# Recognition of an archaeal RING-type domain by an antibody Fv

Target, from an archaeal RING-type domain-containing protein: MDEIPPPICAICKNNFKDEVDKLYYCICDTAVCEECINTVKTAQEYWECPKCGTKNKIEESRLFREKNI

Starting antibody Fv: VH: QVQLQQSGPRLVRPSQTLSLTCAISGDSISGSLNHWSWIRQSPSRGLEWLGRTRVDGEPTNDYAVSVKSRITVNPDTSRNQFTLQLNSVTPEDTALYYCARLGFESEGGSFTRFDYWGQGTLVTVSS VL: QSALTQPASVSGSPGQSITISCTGTSSDVGLFDYVNWYQQHPDKAPKVLLYEVSERPSGVSSRFSGSKSGNTASLTISGLQAEDQADYHCSSYAGPGQWVFGGGTKLTVL

A model of the two together, with the target as the first chain:
Amino acid sequence: MDEIPPPICAICKNNFKDEVDKLYYCICDTAVCEECINTVKTAQEYWECPKCGTKNKIEESRLFREKNI
Amino acid sequence: QVQLQQSGPRLVRPSQTLSLTCAISGDSISGSLNHWSWIRQSPSRGLEWLGRTRVDGEPTNDYAVSVKSRITVNPDTSRNQFTLQLNSVTPEDTALYYCARLGFESEGGSFTRFDYWGQGTLVTVSS
Amino acid sequence: QSALTQPASVSGSPGQSITISCTGTSSDVGLFDYVNWYQQHPDKAPKVLLYEVSERPSGVSSRFSGSKSGNTASLTISGLQAEDQADYHCSSYAGPGQWVFGGGTKLTVL
Repeated sequence: MDEIPPPICAICKNNFKDEVDKLYYCICDTAVCEECINTVKTAQEYWECPKCGTKNKIEESRLFREKNI
Repeated sequence: QVQLQQSGPRLVRPSQTLSLTCAISGDSISGSLNHWSWIRQSPSRGLEWLGRTRVDGEPTNDYAVSVKSRITVNPDTSRNQFTLQLNSVTPEDTALYYCARLGFESEGGSFTRFDYWGQGTLVTVSS
Repeated sequence: QSALTQPASVSGSPGQSITISCTGTSSDVGLFDYVNWYQQHPDKAPKVLLYEVSERPSGVSSRFSGSKSGNTASLTISGLQAEDQADYHCSSYAGPGQWVFGGGTKLTVL
């Protein structure tokens, strides 16, 4: 693996360099942004990586978590 | 080297169950990110993905909408193989059936390509 | 009845370039960059030619290239050779747990 995964959504191809908190990462380092995540959500709280097919838990896929307050 | 070897009957009567087996060598069906799939080919429809199984802990199965009510794909980790069962077949199910690995490649690549295929089994559904 | 639409046949002469189209929808080819191409010679299983629209596996000639615009992916074969005569299939990821194929294109080298 190269040093840092690129902050580019695999679906829309937008660059999230200053907004990596809006990305969901698969264990294979493929990223999907919060606007695209619904196209790959499965039932419940998981999403399927379009590159490797891994089902990842949405709650555990973000690098950082902003507070809701 | 990964190899997929198919076996099973080549003639099936209408309304019966089509059953095929795919034996895997050079890779393991369990503990892998690879998906193990069935694909069929006919002159009228070309290649048609039917379904897959992935065994990473509990088996995960997904099936094409067109056959989902009639299909089962079962992994057998002890024999390192997986099977296709397609119920209630009609002549429209006559096709060349392949098993295939939907493989992953960790370096520089995609994990979503059918990189190893069995030899194919021509199944005729006829009375 | 294939999910992706390909021309049934294409022909070209040695040395020419030809292009094979693969048209899907905004839910597969138009949405995801996980379009693959497979080459199939008679009585053989398909073989991966391109993946992720335009990437070549090791050992695949640079004469094969791929592109995508909107809902349509394209395979281009430049410098056509007799051994390129085969069937060509496209596939796409179509969302969670689903993969789809085109109907296939027979390439004849004249």

Binder residues are marked HC (heavy chain) or LC (light chain), and unmarked residues belong to the target. Numbering runs sequentially along each chain and follows no antibody scheme.

The site centred on the target's strand and loop residues from E48 to K55. The HC met the stretch from K51 to K55, while the LC covered P50 and a neighbouring patch formed by I11, T39 and V40. Salt bridges joined HC R52 to E48, LC E52 to K51 and LC D33 to K13. All structures and changes in binding described here were computed, not measured.

## Trial 1

With LC D to K at position 33, Y to H at position 93 and P to Y at position 96, the binder's predicted hold loosened greatly. No reliable complex emerged. In the starting baseline, LC D33 paired with K13, LC Y93 hydrogen-bonded to E48, and LC P96 rested against V40, T42 and E48. Charge repulsion at K13 or crowding near V40 may have contributed, but the effects could not be separated.

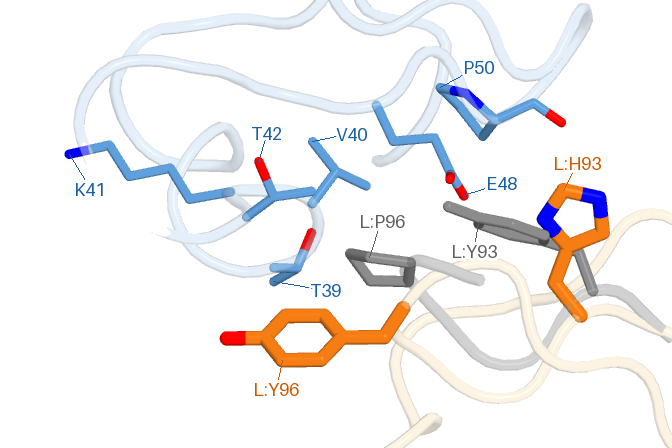
LC P to Y at position 96 and Y to H at position 93, overlaid on the earlier pose near V40, T42, E48 and P50, with old side chains gray, new ones orange and target residues blue. Only one of the repeated predictions is pictured each time, with dashes for its possible hydrogen bonds; the text follows the consensus of the predictions, so the two can differ.

## Trial 2

HC R to L at position 52 and R to H at position 54, with LC Y to L at position 34, were predicted to weaken binding sharply. The arginines had supplied a salt bridge to E48 and a hydrogen bond to the G53 backbone, while LC Y34 lay against P50 and K51. The variant could not be placed with confidence, though leucine plainly offered no charge to complement E48.

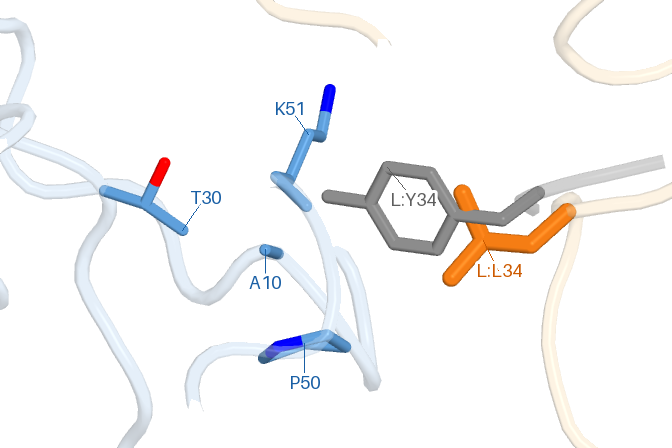
LC Y to L at position 34, near P50 and K51.

## Trial 3

Next came HC T to Y at position 60, with LC D to Q at position 33 and P to N at position 96, which made modelled binding far worse. HC T60 had touched K55, and neutral glutamine could not reproduce the salt bridge from LC D33 to K13. Without a dependable structure, the cause remained open.

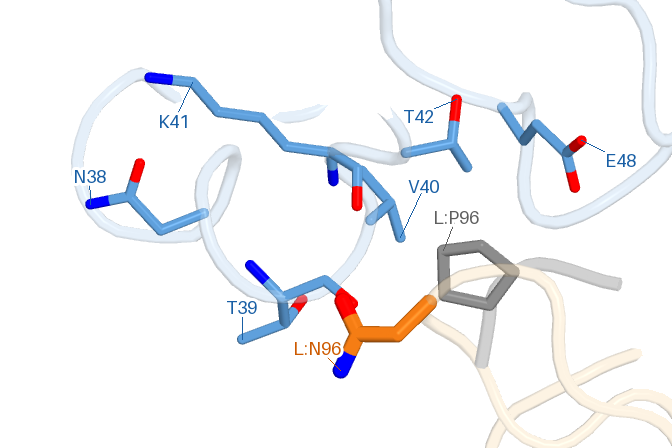
LC P to N at position 96, near V40, T42 and E48.

## Trial 4

Carrying HC L to Q at position 33 and F to W at position 111, plus LC Y to L at position 34, the Fv was expected to bind less readily. Its pose was uncertain. HC F111 and LC Y34 had both contacted K51, so resizing them may have spoiled the fit around that loop. The starting design remained the baseline.

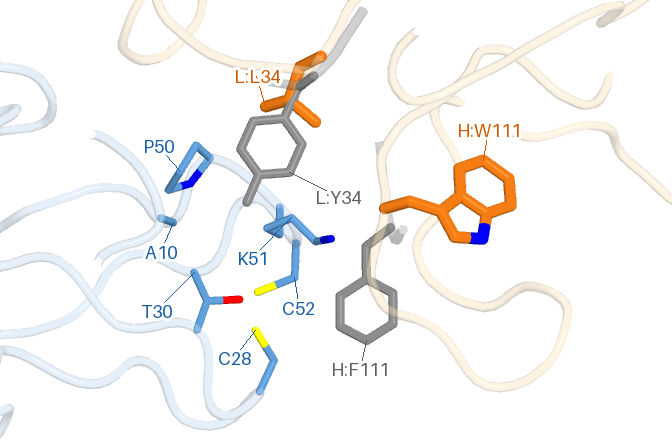
HC F to W at position 111 and LC Y to L at position 34, near P50, K51 and C52.

## Trial 5

With HC T to S at position 60 and F to Y at position 114, the predicted hold tightened, and this variant became the baseline. HC S60 hydrogen-bonded to K55, which threonine had only leaned against; perhaps the smaller residue oriented its hydroxyl more freely. HC position 114 made no lasting target contact before or after, though an indirect contribution was possible. Elsewhere, HC F111 lost its packing against K51.

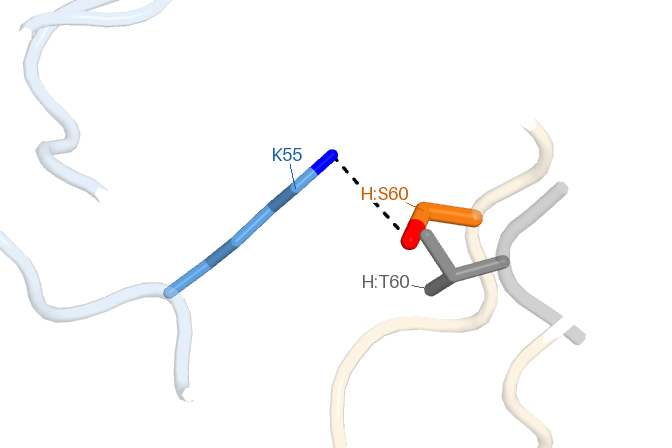
HC T to S at position 60, beside K55.

## Trial 6

LC L to S at position 31 and D to L at position 33 were computed to weaken binding severely, leaving no trustworthy pose. The pair removed a hydrophobic side chain from I11 and T39 and the countercharge from K13. Either mismatch could have been responsible.

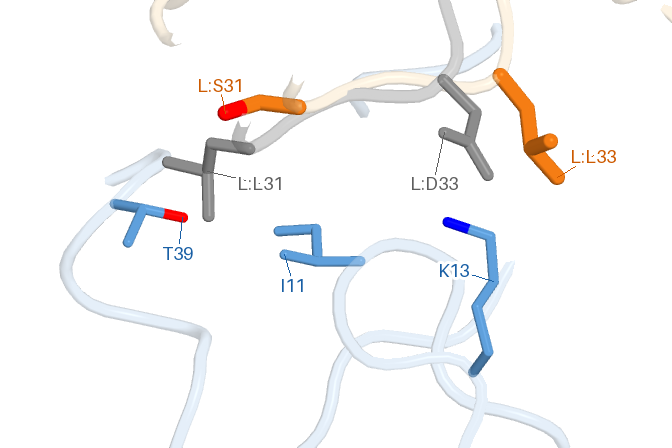
LC L to S at position 31 and D to L at position 33, near I11, K13 and T39.

## Trial 7

The next case was HC H to Y at position 35, which improved predicted binding and was carried forward. In the baseline, histidine simply lay against G53. Tyrosine kept that contact and added hydrogen bonds to the G53 backbone and K55, probably through its longer reach. HC R54 also gained a hydrogen bond to the C52 backbone, and HC S110 met K51.

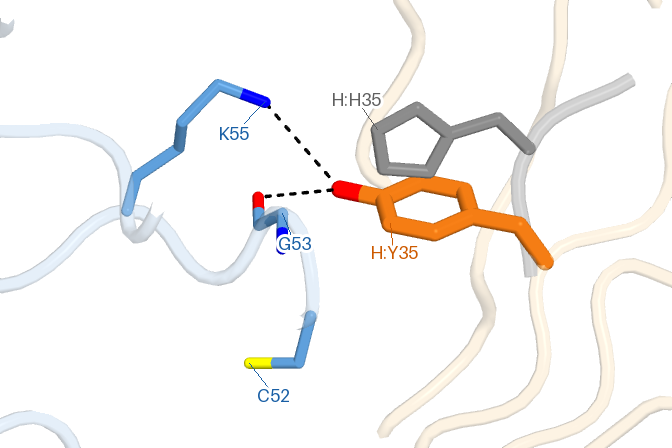
HC H to Y at position 35, near C52, G53 and K55.

## Trial 8

Given LC Y to F at position 93, the Fv was expected to bind less readily. The ring stayed against P50 and reached V40, but lost both its packing and its hydrogen bond with E48. Because only a hydroxyl was removed, that bond was the likely cost. A renewed hydrogen bond from HC S60 to K55 did not compensate.

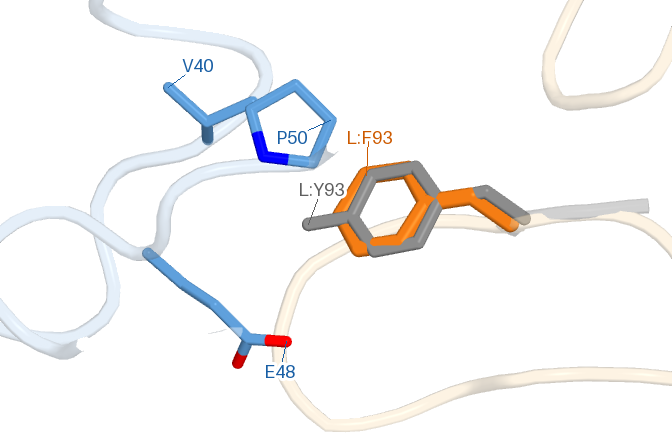
LC Y to F at position 93, near V40, E48 and P50.

## Trial 9

With LC P to N at position 96 alone, the modelled hold loosened drastically, and no reliable arrangement was found. Proline had fitted against V40, T42 and E48. Its nonpolar ring also restricts the backbone, so it may have positioned neighbouring LC G97 to hydrogen-bond with E48, a role poorly suited to the more flexible asparagine.

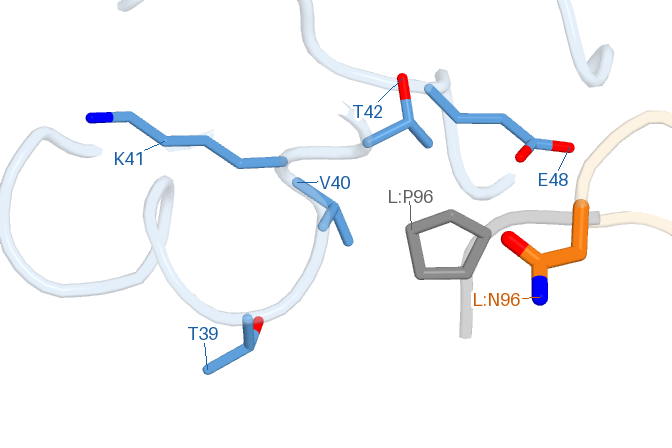
LC P to N at position 96, beside V40, K41, T42 and E48.

## Trial 10

LC E to W at position 52 and P to K at position 96 were predicted to weaken binding greatly. The new contacts could not be established. Tryptophan could not replace the salt bridge to K51, but losing the proline might have sufficed, so the value of LC E52 remained unresolved.

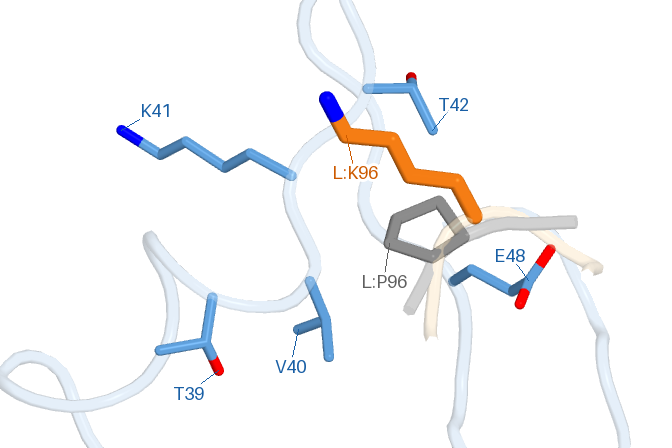
LC P to K at position 96, overlaid on the earlier pose near V40, T42 and E48.

## Trial 11

Then came HC L to F at position 33, L to F at position 102 and G to R at position 109, which improved computed binding and set a new baseline. HC L33 had only grazed I27 and T54, whereas the broader HC F33 settled against I27, C28 and C52. HC R109 formed a salt bridge with D2, where glycine had made no stable contact. HC position 102 stayed off the target.

Nearby contacts shifted: HC F104 moved from C28 to K51, HC F111 reached C28, and HC T112 lost a hydrogen bond to the K51 backbone. Hydrophobic burial and charge pairing both plausibly helped, but neither was tested alone.

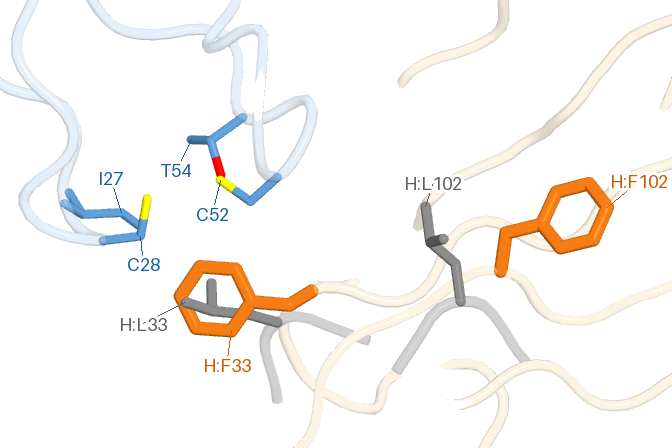
HC L to F at positions 33 and 102, with I27, C28, C52 and T54.

## Trial 12

Bearing HC F to D at position 104 and LC W to P at position 99, the Fv was predicted to bind less readily. HC F104 had covered K51 and C52; aspartate held neither, despite its potential to pair with lysine. HC F111 also slipped from C28 and K51. LC position 99 had no persistent target contact in either form, although proline might have distorted its loop.

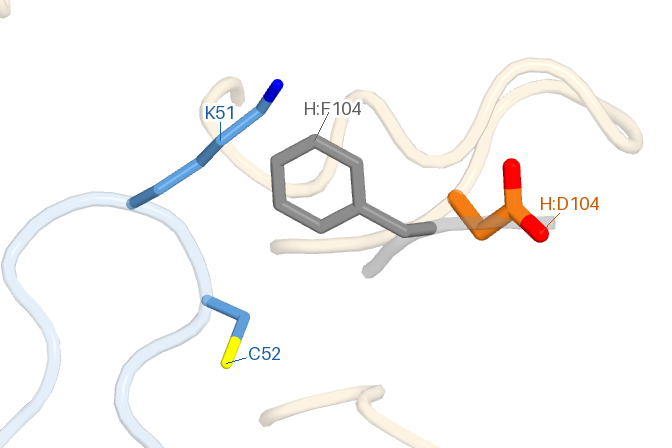
HC F to D at position 104, near K51 and C52.

## Trial 13

With LC Y to M at position 93, the predicted hold loosened greatly. Methionine retained contact with P50 but lost the hydrogen bond to E48. LC F32 also parted from V40, while LC P96 reached K41. Alongside the milder loss with phenylalanine, this suggested that both the hydroxyl and the ring mattered.

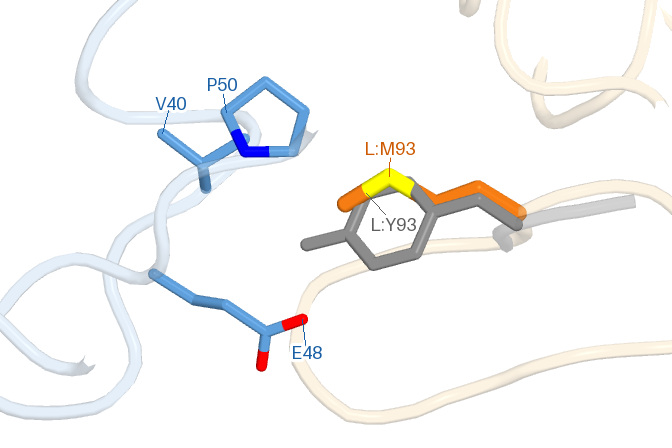
LC Y to M at position 93, near V40, E48 and P50.

## Trial 14

HC Y to Q at position 35 and F to I at position 111 were computed to leave binding about unchanged, and the baseline stood. Glutamine hydrogen-bonded to the backbone of C52 instead of G53. Isoleucine merely brushed K51, where phenylalanine had covered C28, K51 and C52. New hydrogen bonds from HC R52 and HC R54 to the G53 backbone may have offset the lost packing.

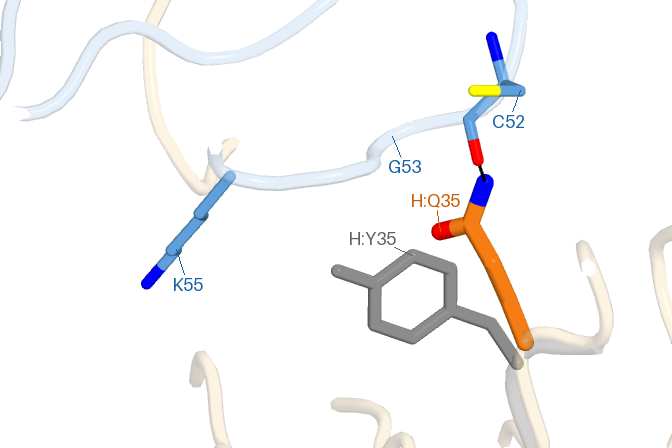
HC Y to Q at position 35, near C52, G53 and K55.

## Trial 15

Another pairing, HC F to K at position 33 and Y to F at position 35, worsened modelled binding. Lysine kept only a glancing contact with I27, giving up C28 and C52. HC F35 still lay against G53 but could not hydrogen-bond to it, and HC F111 lost its packing against C28, K51 and C52. Either mutation could have driven the decline.

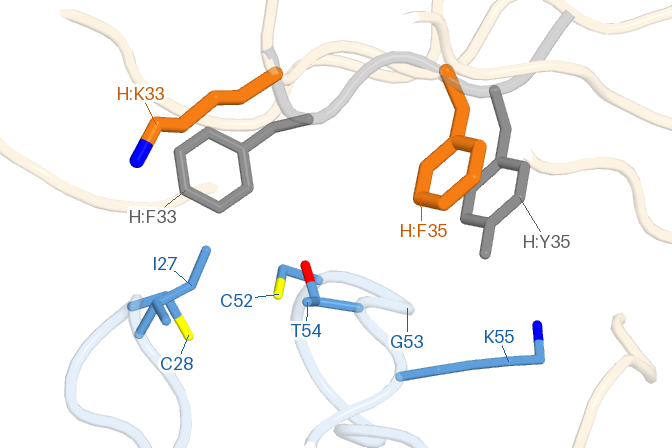
HC Y to F at position 35 and F to K at position 33, near I27, C28, C52 and G53.

## Trial 16

Given HC Y to R at position 35, with LC Y to V at position 34 and Y to W at position 93, the Fv was expected to bind far less readily. The tyrosines had provided hydrogen bonds to G53 and E48 and enclosed P50 and K51. Their replacements probably fitted poorly, but no credible complex was available to show how.

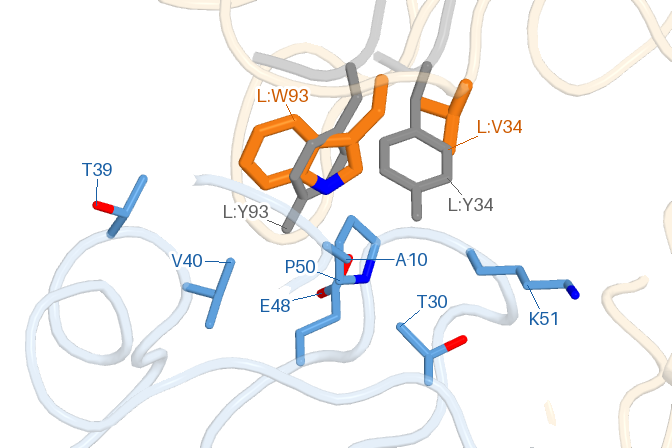
LC Y to W at position 93 and Y to V at position 34, near V40, E48, P50 and K51.

## The resulting design

The best design came from trial 11 and was predicted to bind far better than the start. It had acquired HC F33, HC Y35, HC S60, HC F102, HC R109 and HC Y114, with the LC unchanged.

Final sequence: VH: QVQLQQSGPRLVRPSQTLSLTCAISGDSISGSFNYWSWIRQSPSRGLEWLGRTRVDGEPSNDYAVSVKSRITVNPDTSRNQFTLQLNSVTPEDTALYYCARFGFESEGRSFTRYDYWGQGTLVTVSS VL: QSALTQPASVSGSPGQSITISCTGTSSDVGLFDYVNWYQQHPDKAPKVLLYEVSERPSGVSSRFSGSKSGNTASLTISGLQAEDQADYHCSSYAGPGQWVFGGGTKLTVL

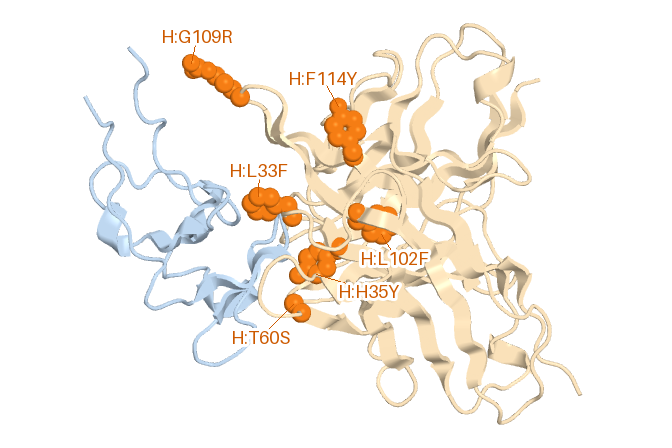
The whole final complex, with the target pale blue, the binder pale orange and side chains that differ from the start as orange spheres.

## What the target asked of a binder

The predictions most clearly favored keeping LC Y93, with its ring at P50 and its hydroxyl at E48, and rigid LC P96 beside V40 and T42. The best model also retained hydrophobic LC L31 and LC F32 at I11, aromatic LC Y34 at P50, and the countercharges LC D33, LC E52 and HC R52, although none was tested alone.

On the HC, the predictions favored a residue at position 35 able to hydrogen-bond to the target backbone: tyrosine, or possibly glutamine. Combined mutations supported aromatics at HC positions 33 and 104 near C52, a small hydroxyl side chain at HC position 60 for K55, and a positive charge at HC position 109 for D2. They disfavored replacing LC Y93 or LC P96, as well as combinations that removed salt bridges or put charged residues in place of aromatics at the interface.